# Substitutions in a nanobody against a Rathayibacter TGS domain-containing protein

The target was a TGS domain-containing protein from Rathayibacter.

Target sequence: MKRVEITYGGKPYSLHDTTAAAVRESVEKALDGSASRWLTVNQGEGEPRETSILITPGVAFAVADVAH

Starting nanobody, numbered sequentially rather than by an antibody scheme: EVQLVESGGGLVQPGGSLRLSCAASGFTVDDYSMSWVRQAPGKGLEWIGRISLDGDTDYNPSLKSLVTISRDNSKNTLYLQMNSLRAEDTATYYCARQPVGVPEREYYSPDALDYWGQGTTVTVSS

Predicted complex (target, then binder):
């Protein structure tokens, strides 16, 4: 199953069943006000612990596809 | 801009089959999980099933034997094949896109879907 790695505020998170392109679109829509500024992501390994992060220009956000 | 357009609905006799199409624009259909949802007249939304980025499908257990979801990435189009149709299958059928970050427990929920088509109506009547 495809997944991405996210770095938010210097901390690692992940999402599965998505691509970096889809995440970038979600972030862009959050920043322009056409979608929620909250993104639900997973923290930890294997057993997901849901965390909501606030999309804001003030916190560094990076996303990458996970290579196999 | 994201747009979804359903087609292929119409009048069909009981026991018949029908294939619905959902043409996507503004995004690549295999970059997102996609769902089919229906709403019978005067009823709530009923989730039919989904197809993941990798092509894995997951169906409403009550409909699993009657429906098949597929997609053609070269046409950026999602399909719903329906067989053995009955009067209770009369509904408006929608395709919808699953947003990023939907937890697995919400995959079956229509409330978790962000972009919807306008729907195509299927009427099953003798």
């Amino acid at each position: 199953m495809k997944r991405v790695e996210i770095t938010y505020g210097g901390k690692p998170y992940s999402l599965h069943d998505t691509t970096a392109a889809a995440v970038r679109e979600s972030v862009e829509k959050a920043l322009d006000g056409s979608a929620s500024r909250w993104l639900t992501v997973n923290q930890g390994e294997g057993e997901p612990r849901e965390t909501s992060i606030l999309i804001t220009p003030g916190v560094a956000f990076a996303v990458a596809d996970v290579a196999h | 801009e994201v747009q979804l357009v359903e087609s292929g609905g119409g009048l069909v006799q009981p026991g018949g089959s029908l294939r619905l199409s959902c043409a996507a624009s503004g995004f690549t259909v295999d970059d997102y999980s996609m769902s089919w949802v229906r709403q019978a007249p005067g009823k709530g939304l009923e989730w039919i099933g989904r197809i993941s980025l990798d092509g894995d499908t997951d169906y409403n257990p009550s409909l699993k034997s009657l429906v098949t979801i597929s997609r053609d990435n070269s046409k950026n189009t999602l399909y719903l094949q329906m067989n053995s149709l009955r009067a209770e299958d009369t509904a408006t059928y929608y395709c919808a896109r699953q947003p990023v970050g939907v937890p697995e427990r919400e995959y079956y929920s229509p409330d978790a879907l962000d972009y919807w088509g306008q729907g195509t109506t299927v009427t099953v009547s003798s």

All structures were computed models of target and binder, and the binding outcomes drawn from them were predictions, not measurements.

## 1. Glu104Tyr, Arg105Ser, Tyr107Glu and Asp111Asn

The first step combined Glu104Tyr, Arg105Ser, Tyr107Glu and Asp111Asn in the binder's CDR3 loop and left predicted binding essentially unchanged. Neither the starting design nor the variant could be placed reliably on the target, so no contacts could account for the result. The starting design remained the current lead.

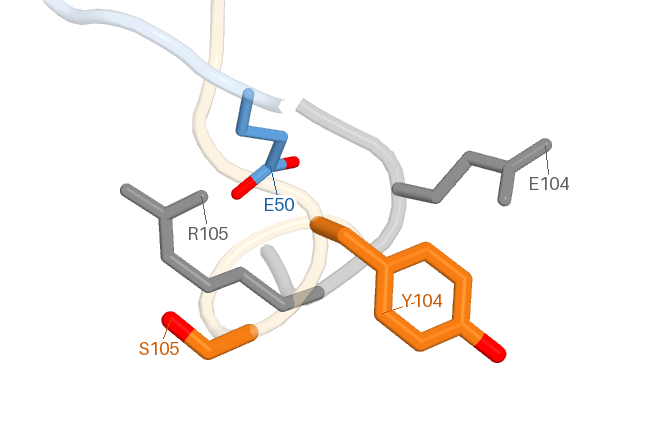
Glu104Tyr and Arg105Ser near target Glu50, with the previous binder superposed on the new pose; old side chains are gray, new ones orange and target residues blue. The close-ups each come from a single predicted structure, whose polar contacts are dashed; the text goes by what most predictions agree on, which may be fewer bonds.

## 2. Asp31Ser

Asp31Ser, in CDR1, made no appreciable difference to the modelled interaction and was not retained. A small hydroxyl group replaced a negative charge, but the binder's placement stayed uncertain.

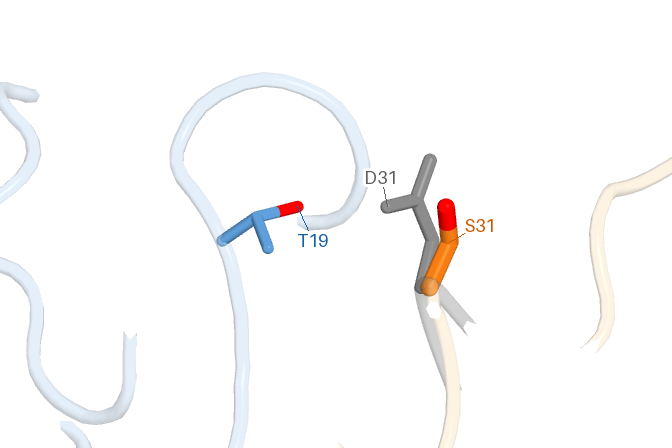
Asp31Ser shown with target Thr19.

## 3. Leu53Thr, Asp54Trp, Arg97Asn and Gly101Thr

Leu53Thr and Asp54Trp in CDR2, together with Arg97Asn and Gly101Thr in CDR3, were predicted to weaken binding. They removed two charges and altered side-chain size in both loops. Without a dependable model of either complex, the loss could not be traced to a contact, and the set was discarded.

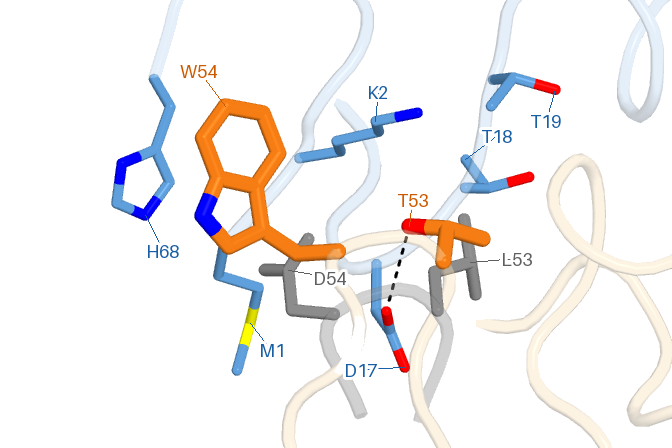
Leu53Thr and Asp54Trp with target residues including Lys2, Asp17, Thr18 and Thr19.

## 4. Arg97Lys

With Arg97Lys in CDR3, predicted binding stayed about the same. This conservative substitution preserved the positive charge and left the binding geometry unresolved. The current lead kept its arginine.

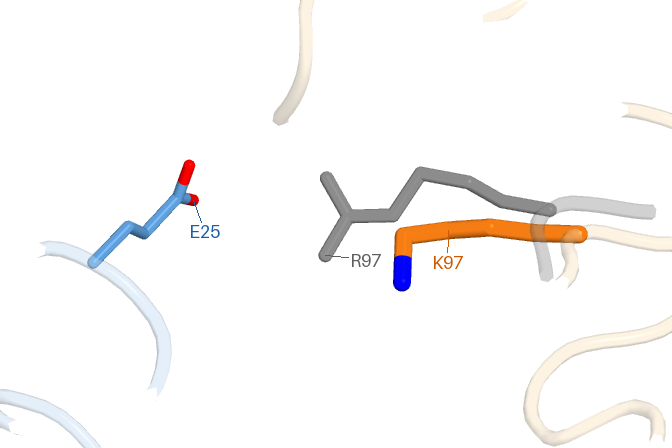
Arg97Lys shown with target Glu25.

## 5. Asp31Leu, Tyr32Phe, Val100Gly and Gly101Asp

After Asp31Leu, Tyr32Phe, Val100Gly and Gly101Asp, the modelled interaction got weaker. CDR1 became more hydrophobic, while CDR3 lost a branched side chain and acquired a negative charge. No reliable pose emerged to explain the decline, and none of the four was kept.

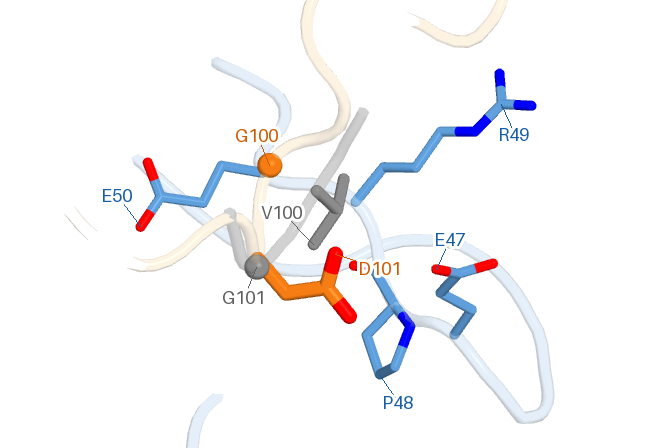
Val100Gly and Gly101Asp with target Glu47, Pro48, Arg49 and Glu50, the previous binder being superposed on the new pose.

## 6. Glu104Ser

The single CDR3 substitution Glu104Ser was predicted to strengthen binding, and the variant became the current lead. The binder now adopted a well-defined pose, in which Ser104 hydrogen-bonded to target Glu50 through both backbone and side chain.

A glutamate here would probably have repelled Glu50, whereas serine offered a compact hydrogen-bond donor. Tyrosine had also removed the charge in step 1 without benefit, but it was bulkier and came with other changes, including a new glutamate at binder position 107.

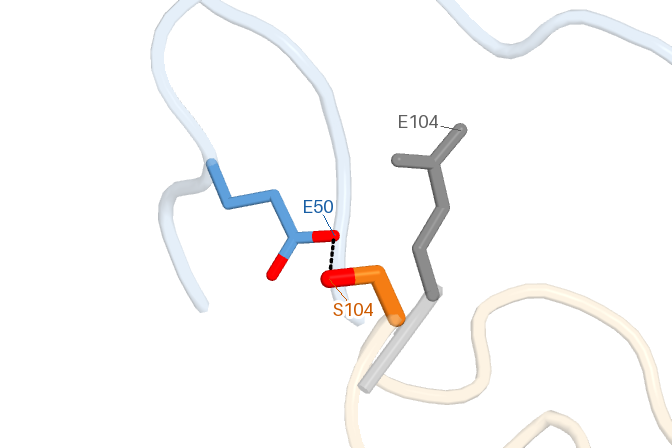
Glu104Ser beside target Glu50, with the previous binder superposed on the new pose.

## 7. Val29Phe

Val29Phe, in CDR1, made the modelled interaction stronger and was carried forward. Neither valine nor phenylalanine touched the target consistently, but nearby binder Asp31 now rested against target Thr19. The effect therefore seemed indirect, with the larger ring perhaps adjusting how the loop was supported.

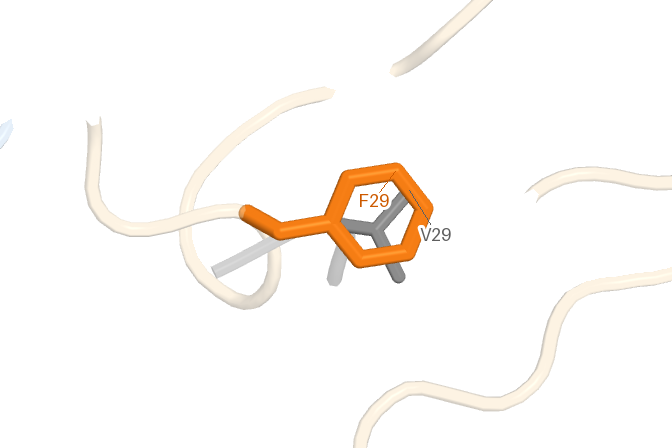
Val29Phe, with no target residue near enough to be drawn.

## 8. Leu53Tyr and Gly101Tyr

Introducing Leu53Tyr and Gly101Tyr together was predicted to weaken binding severely. In the current lead, binder Leu53 lay against target Asp17 and Thr18, and binder Gly101 formed a backbone-to-backbone hydrogen bond with target Thr40. With both tyrosines present, the complex no longer had a clear geometry.

Backbone pairing requires close approach, which a large ring at position 101 may have obstructed, although crowding at position 53 was also possible. The pair was rejected.

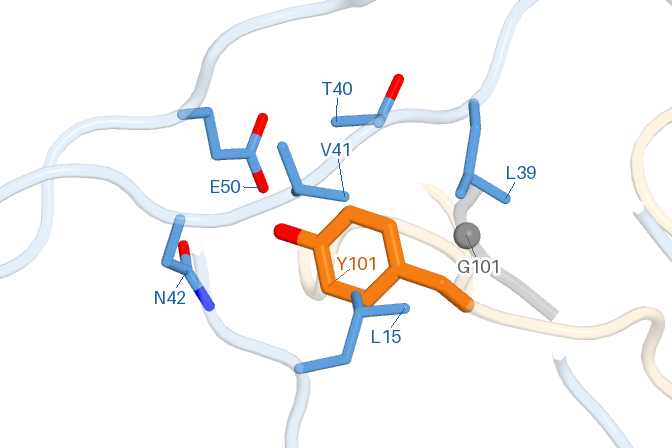
Gly101Tyr, with the variant superposed on the earlier pose, among target residues including Leu15, Leu39 and Thr40.

## 9. Asp58Tyr and Tyr107Arg

With Asp58Tyr in CDR2 and Tyr107Arg in CDR3, the modelled interaction got stronger, and both entered the current lead. Neither original residue had held a stable contact. Arg107 now formed a salt bridge with target Glu50, while Tyr58 grazed target Asp17.

Both substitutions made the binder more positive near acidic target residues. The salt bridge was the more obvious explanation, but neither change was tested alone.

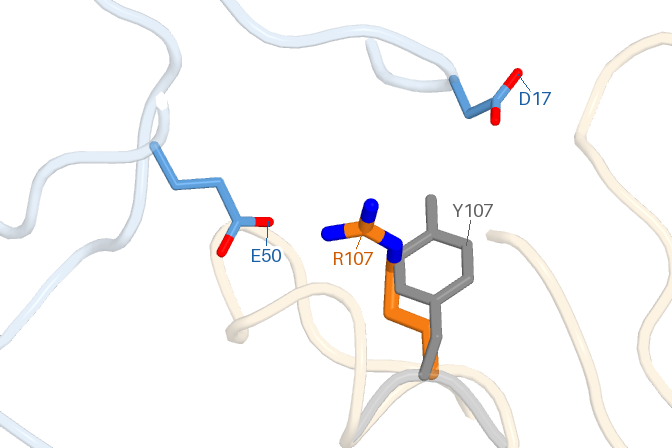
Tyr107Arg with target Glu50 and Asp17.

## 10. Ser33Ala, Pro99Ala, Arg105Ser and Asp111Asn

Ser33Ala in CDR1, combined with Pro99Ala, Arg105Ser and Asp111Asn in CDR3, was predicted to strengthen binding, and all four were adopted. Their own contacts explained little: position 33 only brushed target Asp17 before and after, and the others had no lasting contact in either form.

The new interactions lay elsewhere. Binder Leu53 gained packing against target Lys2 and a backbone hydrogen bond to target Asp17, and binder Tyr115 hydrogen-bonded to target Lys29. The loops may have settled differently, although no single substitution could be credited.

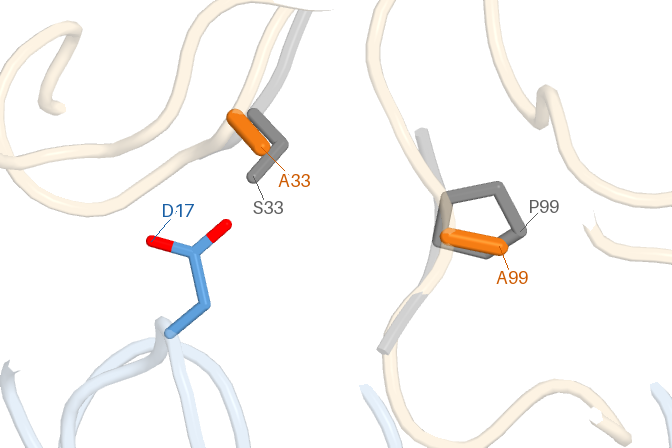
Ser33Ala and Pro99Ala shown with target Asp17.

## 11. Asp31Asn, Tyr32Ala, Pro103Gly and Ser104Tyr

Asp31Asn, Tyr32Ala, Pro103Gly and Ser104Tyr made the modelled interaction much weaker and were discarded. In CDR1, Asn31 still lay against target Thr19 but lacked the earlier hydrogen bond. Ala32 lost both the tyrosine's packing against target Ala22 and its hydrogen bond to target Glu25.

In CDR3, Pro103 had rested on target Thr40, whereas glycine merely skimmed Thr40 and Glu50. Tyr104 kept the backbone hydrogen bond to Glu50 but not the one made by the serine side chain. Binder Asp54 also lost its hydrogen bond to the backbone of target Lys2. Any of these losses could have contributed.

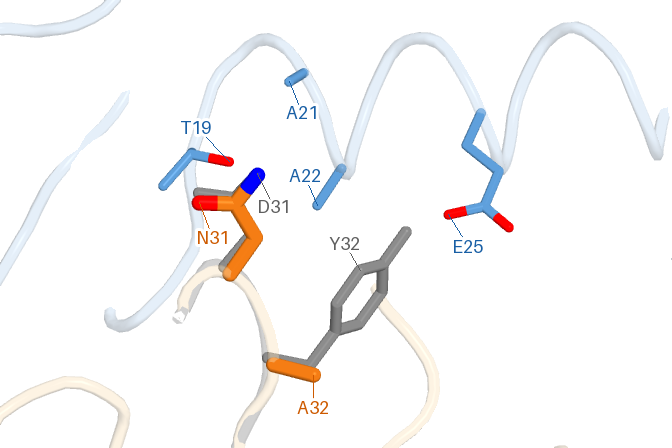
Asp31Asn and Tyr32Ala with target Thr19, Ala21, Ala22 and Glu25.

## 12. Tyr32Asp

On its own, Tyr32Asp was predicted to weaken binding sharply, so the tyrosine stayed. Its ring had covered Ala22 on the target helix while it hydrogen-bonded to Glu25, and aspartate retained only a glancing contact with Ala22. The shorter side chain probably could not span these sites, and its negative charge may also have been unfavorable near Glu25.

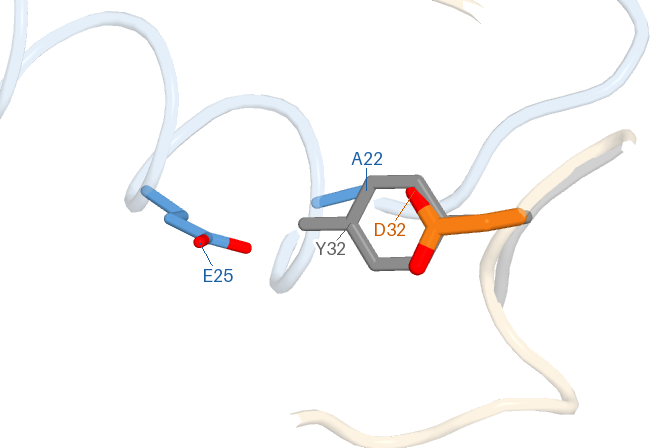
Tyr32Asp beside target Ala22 and Glu25.

## 13. Asp31Asn and Asp54Gly

When Asp31Asn was paired with Asp54Gly, the modelled interaction got weaker, and the current lead was unchanged. Asn31 preserved both the packing and the hydrogen bond with target Thr19. Gly54, having no side chain, lost the aspartate's hydrogen bond to the backbone of target Lys2. That loss was the likelier cause, although removing the charge at position 31 could also have mattered.

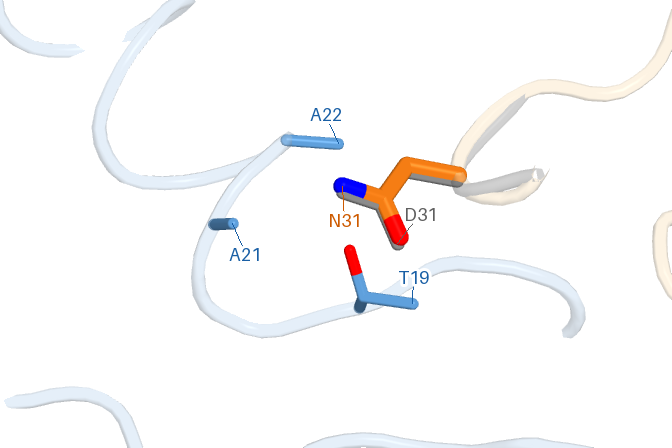
Asp31Asn with target Thr19, Ala21 and Ala22.

## 14. Asp31Asn, Val100Pro, Val102Leu and Pro103Gly

Asp31Asn, Val100Pro, Val102Leu and Pro103Gly were together predicted to weaken binding greatly and were not kept. Binder Val100 had fitted against target Ala22 and Val23, and proline extended this contact to Thr18 and Ser26. Position 102 remained marginally in touch with target Thr40. However, Asn31 lacked the hydrogen bond to target Thr19, Gly103 gave up close packing with Thr40, and binder Arg97 approached the similarly charged target Lys29.

Adding one proline and replacing another with glycine probably altered the conformational preferences of CDR3, and the wider contact at position 100 did not offset the combined cost.

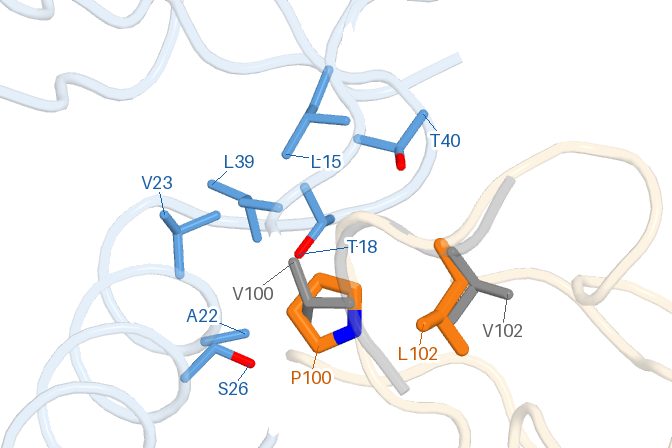
Val100Pro and Val102Leu among target residues including Thr18, Ala22, Val23, Ser26 and Thr40.

## 15. Asp54Ile and Gly101Asn

Following Asp54Ile and Gly101Asn, the modelled interaction became far weaker, and the variant was set aside. Nonpolar Ile54 lost the hydrogen bond to the target Lys2 backbone and only brushed Met1 and Lys2. Asn101 leaned on target Leu39 instead of pairing with the Thr40 backbone, and binder Pro103 lost its packing against Thr40.

As in step 8, a side chain at position 101 may have displaced the loop, but this glycine was never replaced in isolation.

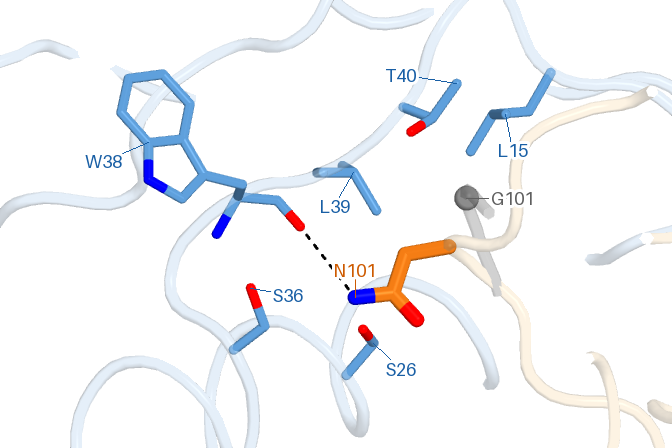
Gly101Asn among target residues including Leu15, Trp38, Leu39 and Thr40.

## 16. Arg97Gly

Arg97Gly was predicted to weaken binding by a wide margin and was rejected. It removed the salt bridge to target Glu25, and binder Asp54 again lost its bond to the target Lys2 backbone. A new hydrogen bond from binder Tyr115 to Glu25 did not compensate. The charge pair thus appeared important, although glycine may also have loosened the base of CDR3.

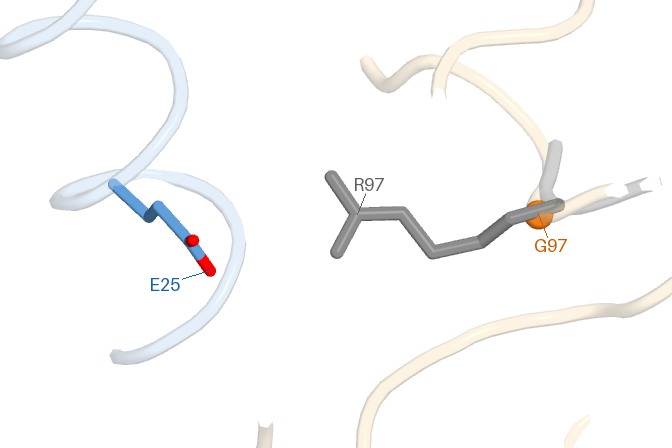
Arg97Gly beside target Glu25.

## The final design and what the target favored

The best design was the lead established in step 10, which was predicted to bind far more strongly than the starting nanobody. It carried Val29Phe, Ser33Ala, Asp58Tyr, Pro99Ala, Glu104Ser, Arg105Ser, Tyr107Arg and Asp111Asn.

Final sequence: EVQLVESGGGLVQPGGSLRLSCAASGFTFDDYAMSWVRQAPGKGLEWIGRISLDGDTYYNPSLKSLVTISRDNSKNTLYLQMNSLRAEDTATYYCARQAVGVPSSERYSPNALDYWGQGTTVTVSS

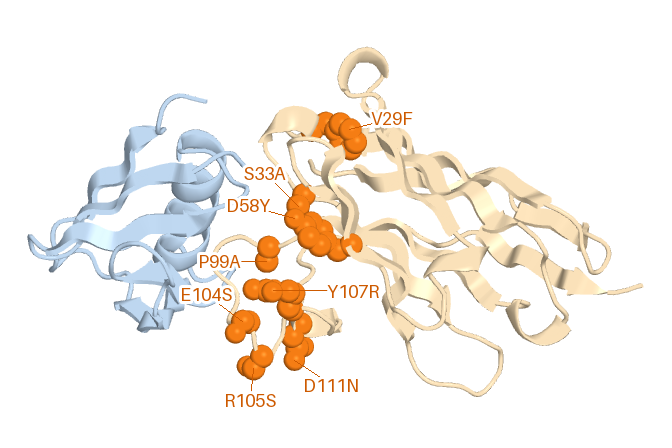
The whole final complex, with the target pale blue, the binder pale orange and side chains differing from the start as orange spheres.

Along the target helix, the predictions favored an aromatic hydrogen-bond donor at binder position 32 for Ala22 and Glu25, and a positive side chain at 97 for Glu25. Single substitutions supported both. Hydrophobic Val100 against target Ala22 and Val23, and Tyr115 bonded to target Lys29, completed this patch.

At the target loops, the models favored a small hydrogen-bond donor at binder position 104, facing Glu50. Evidence from combined substitutions also pointed to Gly101 and Pro103 at target Thr40, aliphatic Leu53 against target Lys2, Asp17 and Thr18, an acceptor such as Asp54 for the Lys2 backbone, and a polar residue at 31 for target Thr19. Phe29 seemed to help indirectly. Arg107 accompanied a predicted gain, although its salt bridge was not among the final interface's well-defined contacts.

The predictions disfavored acidic side chains facing target Glu25 or Glu50 and the removal of the Tyr32 or Arg97 side chain. With less certainty about individual causes, they also argued against replacing Asp54, adding a side chain at 101, or rearranging the glycines and prolines from 100 to 103.